# Editing a minibinder against ribosomal protein uL29

The starting design was a helical minibinder of 88 residues, modelled against large ribosomal subunit protein uL29 from unclassified Candidatus Peregrinibacteria. All structures and binding outcomes here were computed, not measured.

Target sequence: MLSSQEIKQVESKELLREVEKVKQELDQLVLQNSVGQLKETSKIRQNKHYLARLLTESNRRKNQNLNPK

Starting binder: SNLEEEFEKLSPKQKARYIADRLYLLGGTDESYEKIKRKLREVSKKEAEAMAKIFEKHIKKLGSEPSEEELLKLFEEILEEAKKEAAQ

Co-folded model of the target and the binder:
Amino acid sequence: MLSSQEIKQVESKELLREVEKVKQELDQLVLQNSVGQLKETSKIRQNKHYLARLLTESNRRKNQNLNPK
Amino acid sequence: SNLEEEFEKLSPKQKARYIADRLYLLGGTDESYEKIKRKLREVSKKEAEAMAKIFEKHIKKLGSEPSEEELLKLFEEILEEAKKEAAQ
């Protein structure tokens, strides 16, 4: 997982790729959890919070483009 | 996609658990997730089966970034519709 500093520094294209990667990982974790194959159930919460950090930065950049101040 | 095929193989209780996890991923809080999971423990098999069918119809209506209020309202609508369906 990228650190908070790394998230702020990553290029926007890479940020979007990381968002999609984490969304796909969460889809797999949810399916594994539903059939009882997920041993570390905390991974869903951990990846959700990581995705939230990525999306927060993505929205910050969008707001800077629409209303920079 | 494979996700839709894997979902169709799930039992009614597994589908209900999947619904809770999906709402959590879409924007639910840790608190609302725990509340939804508690409510789902009490649903009947008929209600869980109905919820699974209704969820797929309603999830297509959501945009890419639904609010927590929209997600909770959606859950309540799905649960209420499923209870009416199971009571028939």

The binder's second helix supplied much of the interface. Its Y18, D21 and L25 gathered around target V30, D21 hydrogen-bonded to target N33, and R22 formed a salt bridge with target D27. Binder Y24 lay against target I44, R45 and K48. Nearer the N-terminus, binder L3 and E6 met target L31, while L10 covered target S34 and V35.

Every candidate was made by editing the running best, initially this design. Edited positions always belong to the binder.

## Y to L at position 24, L to Y at position 25

The first candidate was predicted to underperform the running best. Binder Y24 had packed against target I44, R45 and K48, and L25 against target L26 and V30. The swap left no reliable pose, suggesting that these neighboring hydrophobic residues were not interchangeable.

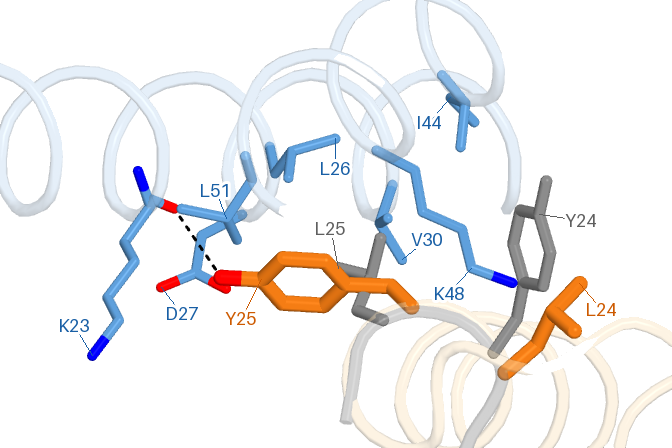
Y to L at position 24 and L to Y at 25 near target L26, V30, I44 and K48, with old side chains gray, new ones orange and target residues blue. Throughout, dashed lines are the polar contacts of just the one model drawn; the text counts only contacts that most of the models share.

## Q to Y at position 14, D to W at 21, Y to E at 24

These edits sent predicted binding down, and no convincing complex emerged. They replaced the side chains that hydrogen-bonded to target N33 and the target S34 backbone, and put a charge where a ring had covered target I44. Any of the three could have been responsible.

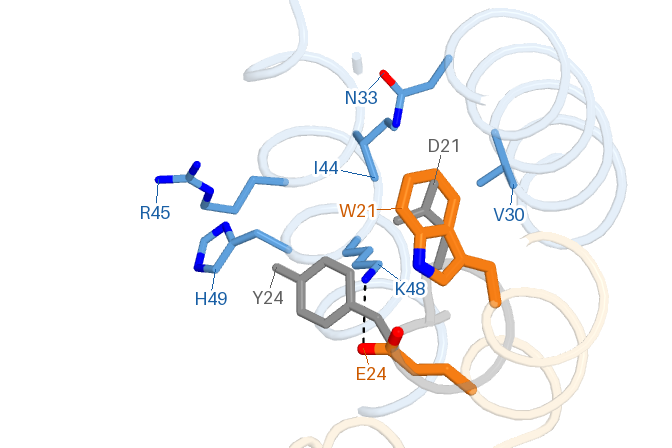
D to W at position 21 and Y to E at 24, with target V30, N33, I44 and K48.

## L to H at position 25

When histidine was introduced here, the modelled complex was weaker and its arrangement uncertain. Leucine had rested on target L26 and V30, and a polar ring probably suited that greasy patch poorly.

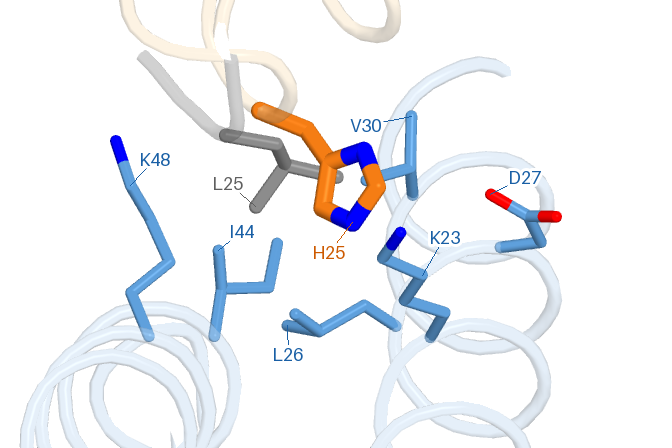
L to H at position 25, beside target L26 and V30.

## D to Y at position 21, E to I at 65

The predicted effect of this pair was detrimental, with no dependable pose. Binder E65 had no regular target partner, whereas D21 touched target V30 and hydrogen-bonded to N33. That made the bulky tyrosine the likelier cause, though it was not tested alone.

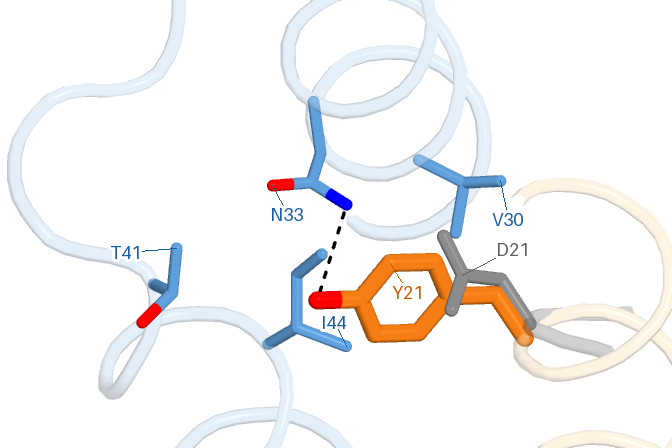
D to Y at position 21, near target V30 and N33.

## L to V at position 25, G to L at 28

Predicted binding after these edits was stronger, and the candidate became the running best. Valine kept the hydrophobic contact with target L26 and V30. L28 retained the hydrogen bond to target K48, which used the binder's backbone and needed no particular side chain.

Elsewhere, binder R22 settled against target V30, while binder D30 lost a hydrogen bond to target H49. Neither edit could be credited separately.

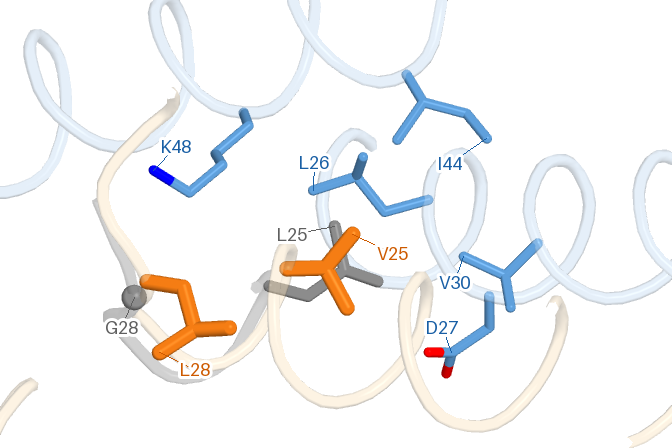
L to V at position 25 and G to L at 28, with target L26, V30 and K48.

## R to M at position 22

With methionine here, the binder was expected to bind less tightly. Both side chains packed against target V30, so the contacts did not explain the drop. Losing a positive charge near target D27 may have mattered.

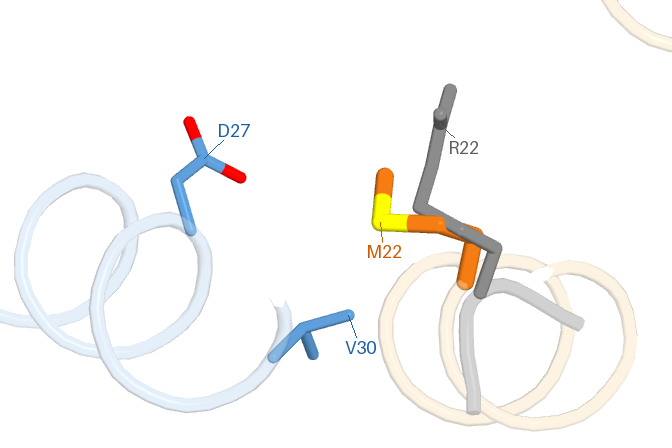
R to M at position 22, near target D27 and V30.

## E to S at position 6, Y to R at 18, R to G at 22

This candidate was predicted to fall far short of the running best and could not be placed reliably. Binder E6 had only grazed the target, but Y18 had covered target V30, L31 and S34, and R22 had touched V30. The edits removed that packing, and glycine may also have loosened the helix.

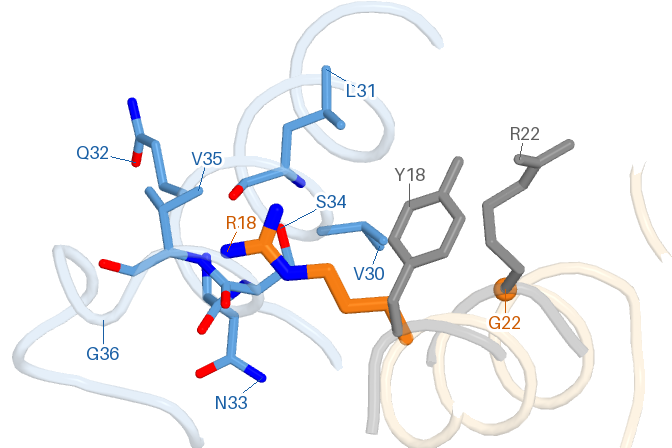
Y to R at position 18 and R to G at 22, laid onto the earlier pose near target V30, L31 and S34.

## L to Y at position 10

Tyrosine here lowered predicted binding and left the pose unresolved. Leucine had fitted against target S34 and V35, where a longer, rigid ring may have lacked room.

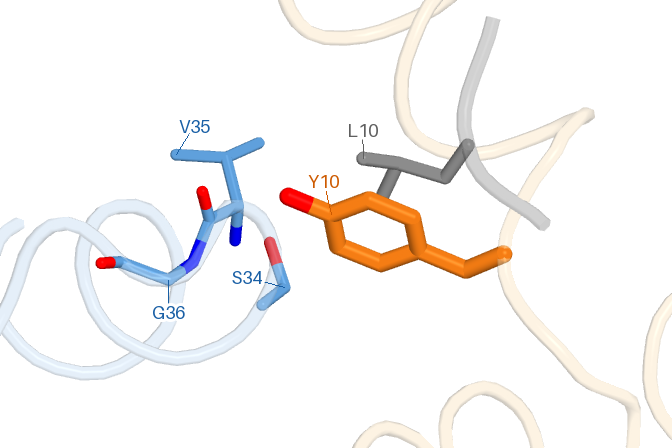
L to Y at position 10, beside target S34 and V35.

## E to K at position 6, S to E at 64

When these edits were introduced, the modelled complex was about as tight, so they were not kept. Position 6 traded glancing contact with target V35 and Q37 for packing on target L31, presumably through lysine's hydrocarbon stem. Position 64 held no lasting contact before or after.

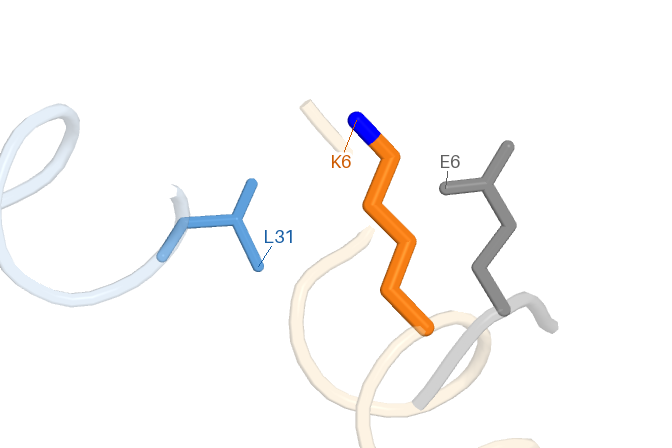
E to K at position 6 near target L31, with the old binder laid onto the new pose.

## S to D at position 64

The predicted effect of aspartate was roughly neutral, and the running best stood. Like serine, it found no consistent partner. Binder D30 gained a salt bridge with target R45, without an evident benefit.

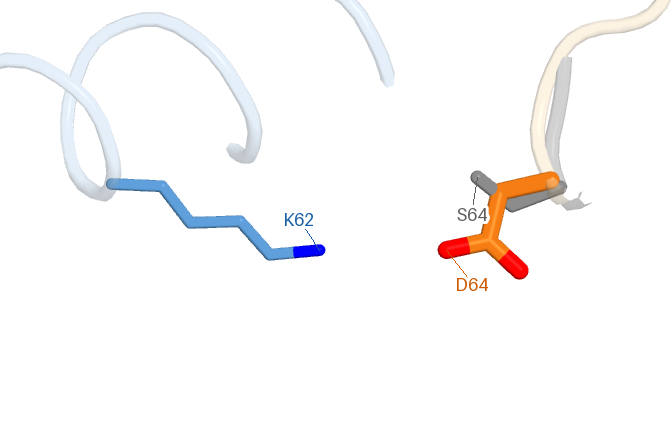
S to D at position 64 near target K62, with the old binder laid onto the new pose.

## D to H at position 21

Predicted binding after this edit was much weaker, with no trustworthy pose. Aspartate had fitted against target V30 while hydrogen-bonding to N33. Histidine can also form hydrogen bonds, so aspartate's size, geometry or charge seemed to matter beyond polarity alone.

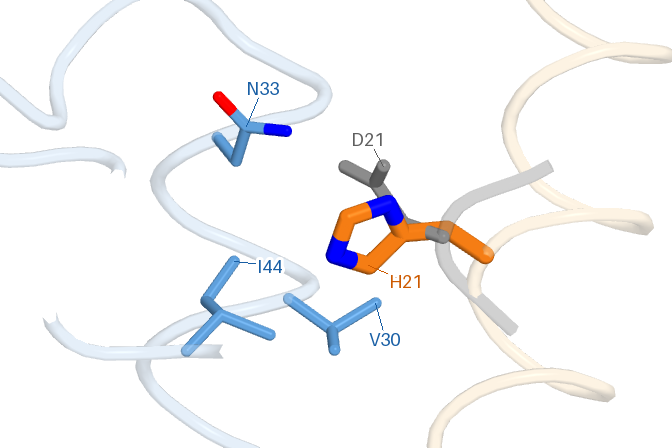
D to H at position 21, with target V30 and N33.

## V to I at position 25, L to E at 28

With this pair, the binder was expected to bind far less tightly, and its placement became uncertain. V25 had packed on target L26 and V30, and the L28 backbone had bonded to target K48. Isoleucine was a modest change and glutamate might have complemented the lysine, so these contacts offered no clear explanation.

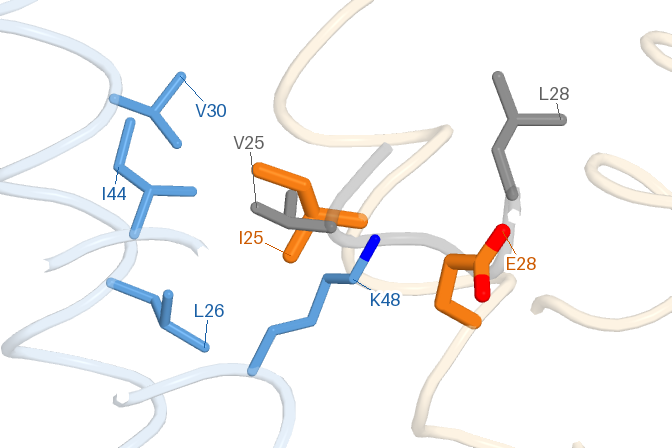
V to I at position 25 and L to E at 28, near target L26, V30 and K48.

## E to Q at position 65

The glutamine candidate was predicted to outperform the running best, and replaced it. Glutamate had made no sustained contact, but Q65 hydrogen-bonded to target N59. An amide can both donate and accept hydrogen bonds, which plausibly suited asparagine. The salt bridge between binder D30 and target R45 also appeared.

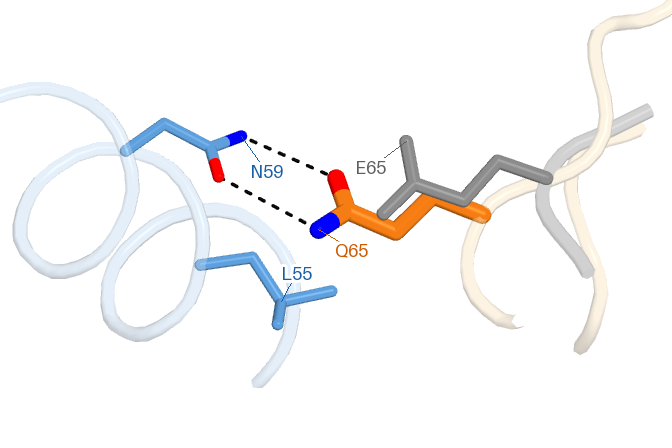
E to Q at position 65, with target L55 and N59.

## R to K at position 17, R to M at 22, A to G at 82

These edits sent predicted binding sharply down, leaving no credible pose. Only R22 had consistently touched the target, at V30, and methionine there had already been unfavorable alone. Glycine in the binder's last helix may have added instability.

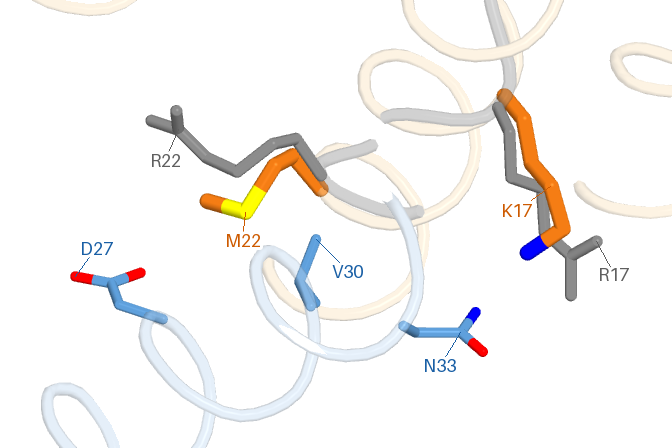
R to K at position 17 and R to M at 22, near target D27, V30 and N33.

## L to E at position 3

When glutamate was introduced here, the modelled complex was far weaker and lacked a settled arrangement. Binder L3 had packed against target L31, and a charged group was probably a poor substitute in that leucine pairing.

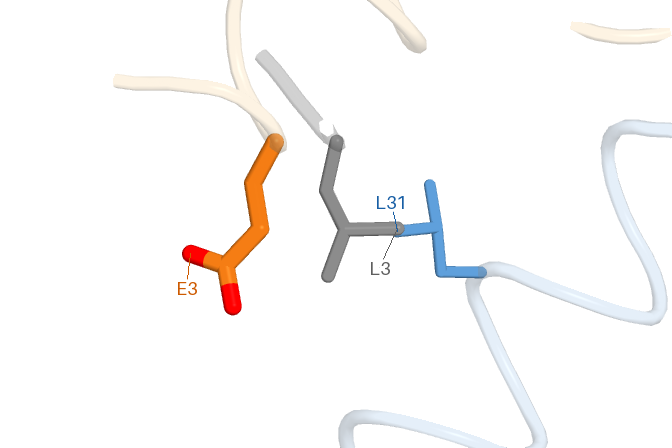
L to E at position 3, beside target L31.

## L to M at position 3, E to I at 6, V to K at 25

The predicted effect was strongly detrimental, and no reliable complex formed. The original residues had touched target L31, V35, and the L26 and V30 patch, respectively. Lysine on that hydrophobic patch was a plausible cause, although the edits were not separated.

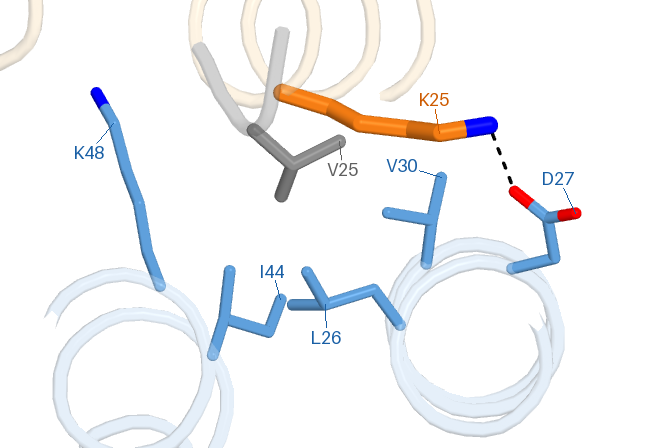
V to K at position 25, near target L26 and V30.

## E to Q at position 6, D to S at 21, Y to V at 24

Predicted binding after these edits was much weaker, with the pose in doubt. Binder E6 had met target V35, D21 target V30, and Y24 target I44 and K48. Shrinking both 21 and 24 may have left the central helix too little to pack with.

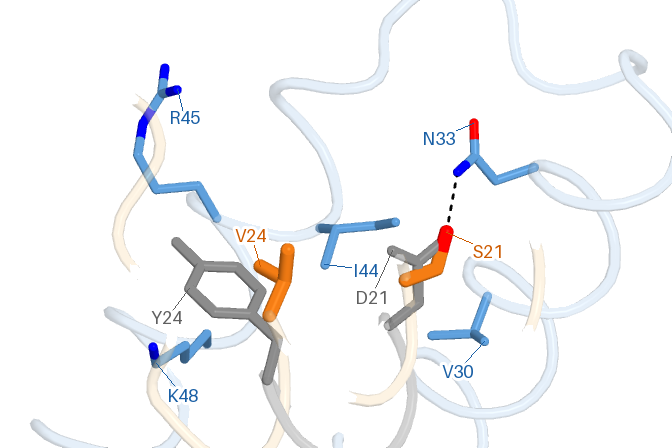
D to S at position 21 and Y to V at 24, with target V30, N33, I44 and K48.

## E to F at position 6, R to L at 17, D to T at 30

With these edits, the binder was expected to bind far less tightly. F6 added target L31 to the existing V35 contact, and L17 newly brushed target N33 and S34. However, T30 only skimmed target R45, where aspartate had formed a salt bridge, and binder V25 lost target V30. The added hydrophobic contact apparently did not compensate.

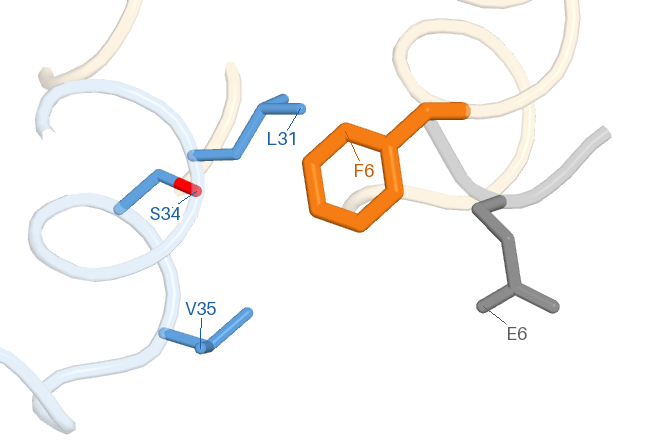
E to F at position 6 near target L31, S34 and V35, with the old binder laid onto the new pose.

## Y to H at position 18, I to A at 54, S to E at 64

This candidate was predicted to outperform the running best by a wide margin, and took its place. H18 gave up tyrosine's contact with target L31, but stayed against V30 and S34 and added a hydrogen bond to S34. E64 formed a salt bridge with target K23, which serine had scarcely reached. Position 54 stayed out of regular contact, and binder V25 lost target V30.

The new polar pairings may explain the gain, but neither was isolated, and E64 had found no partner in an earlier candidate.

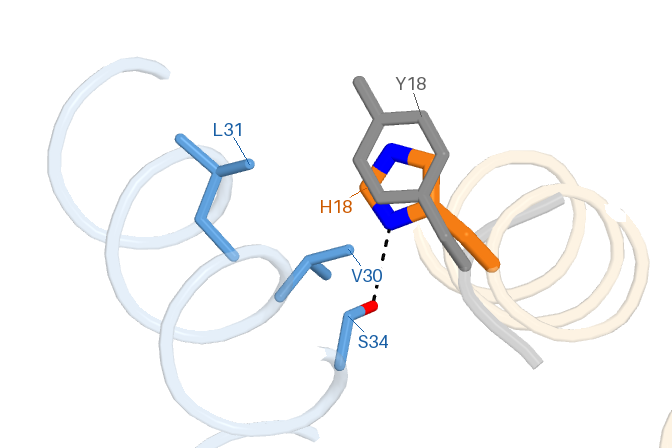
Y to H at position 18, with target V30, L31 and S34.

## The resulting design

That candidate was the best overall, with a confidently modelled interface and far better predicted binding than the start. It carried Y to H at position 18, L to V at 25, G to L at 28, I to A at 54, S to E at 64 and E to Q at 65.

Final binder: SNLEEEFEKLSPKQKARHIADRLYVLGLTDESYEKIKRKLREVSKKEAEAMAKAFEKHIKKLGEQPSEEELLKLFEEILEEAKKEAAQ

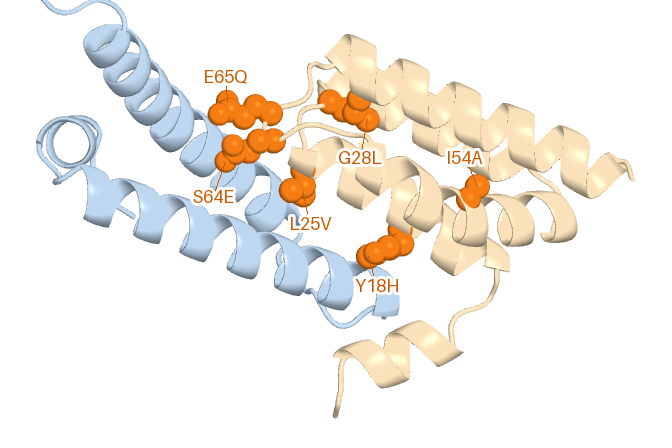
The final complex, with the target pale blue, the binder pale orange and side chains that differ from the start as orange spheres.

## What this target wants from a binder

The predictions favored hydrophobic cover for target L31, S34 and V35, supplied by binder L3, F7 and L10. Along the second helix, they favored aspartate at 21 for target V30 and N33, arginine at 22, tyrosine at 24 for target I44 and K48, and a compact aliphatic residue at 25 for target L26. Position 28 held target K48 through its backbone.

Around this core, the favored design placed matched polar groups: H18 with target S34, E64 with target K23, and Q65 with target N59. Only Q65 was shown to help the prediction by itself.

Single edits argued against a charge like glutamate at 3, tyrosine at 10, histidine at 21 or 25, and methionine at 22. Every candidate that replaced D21 or Y24 was predicted to bind worse, though the evidence for Y24 came only from combined edits.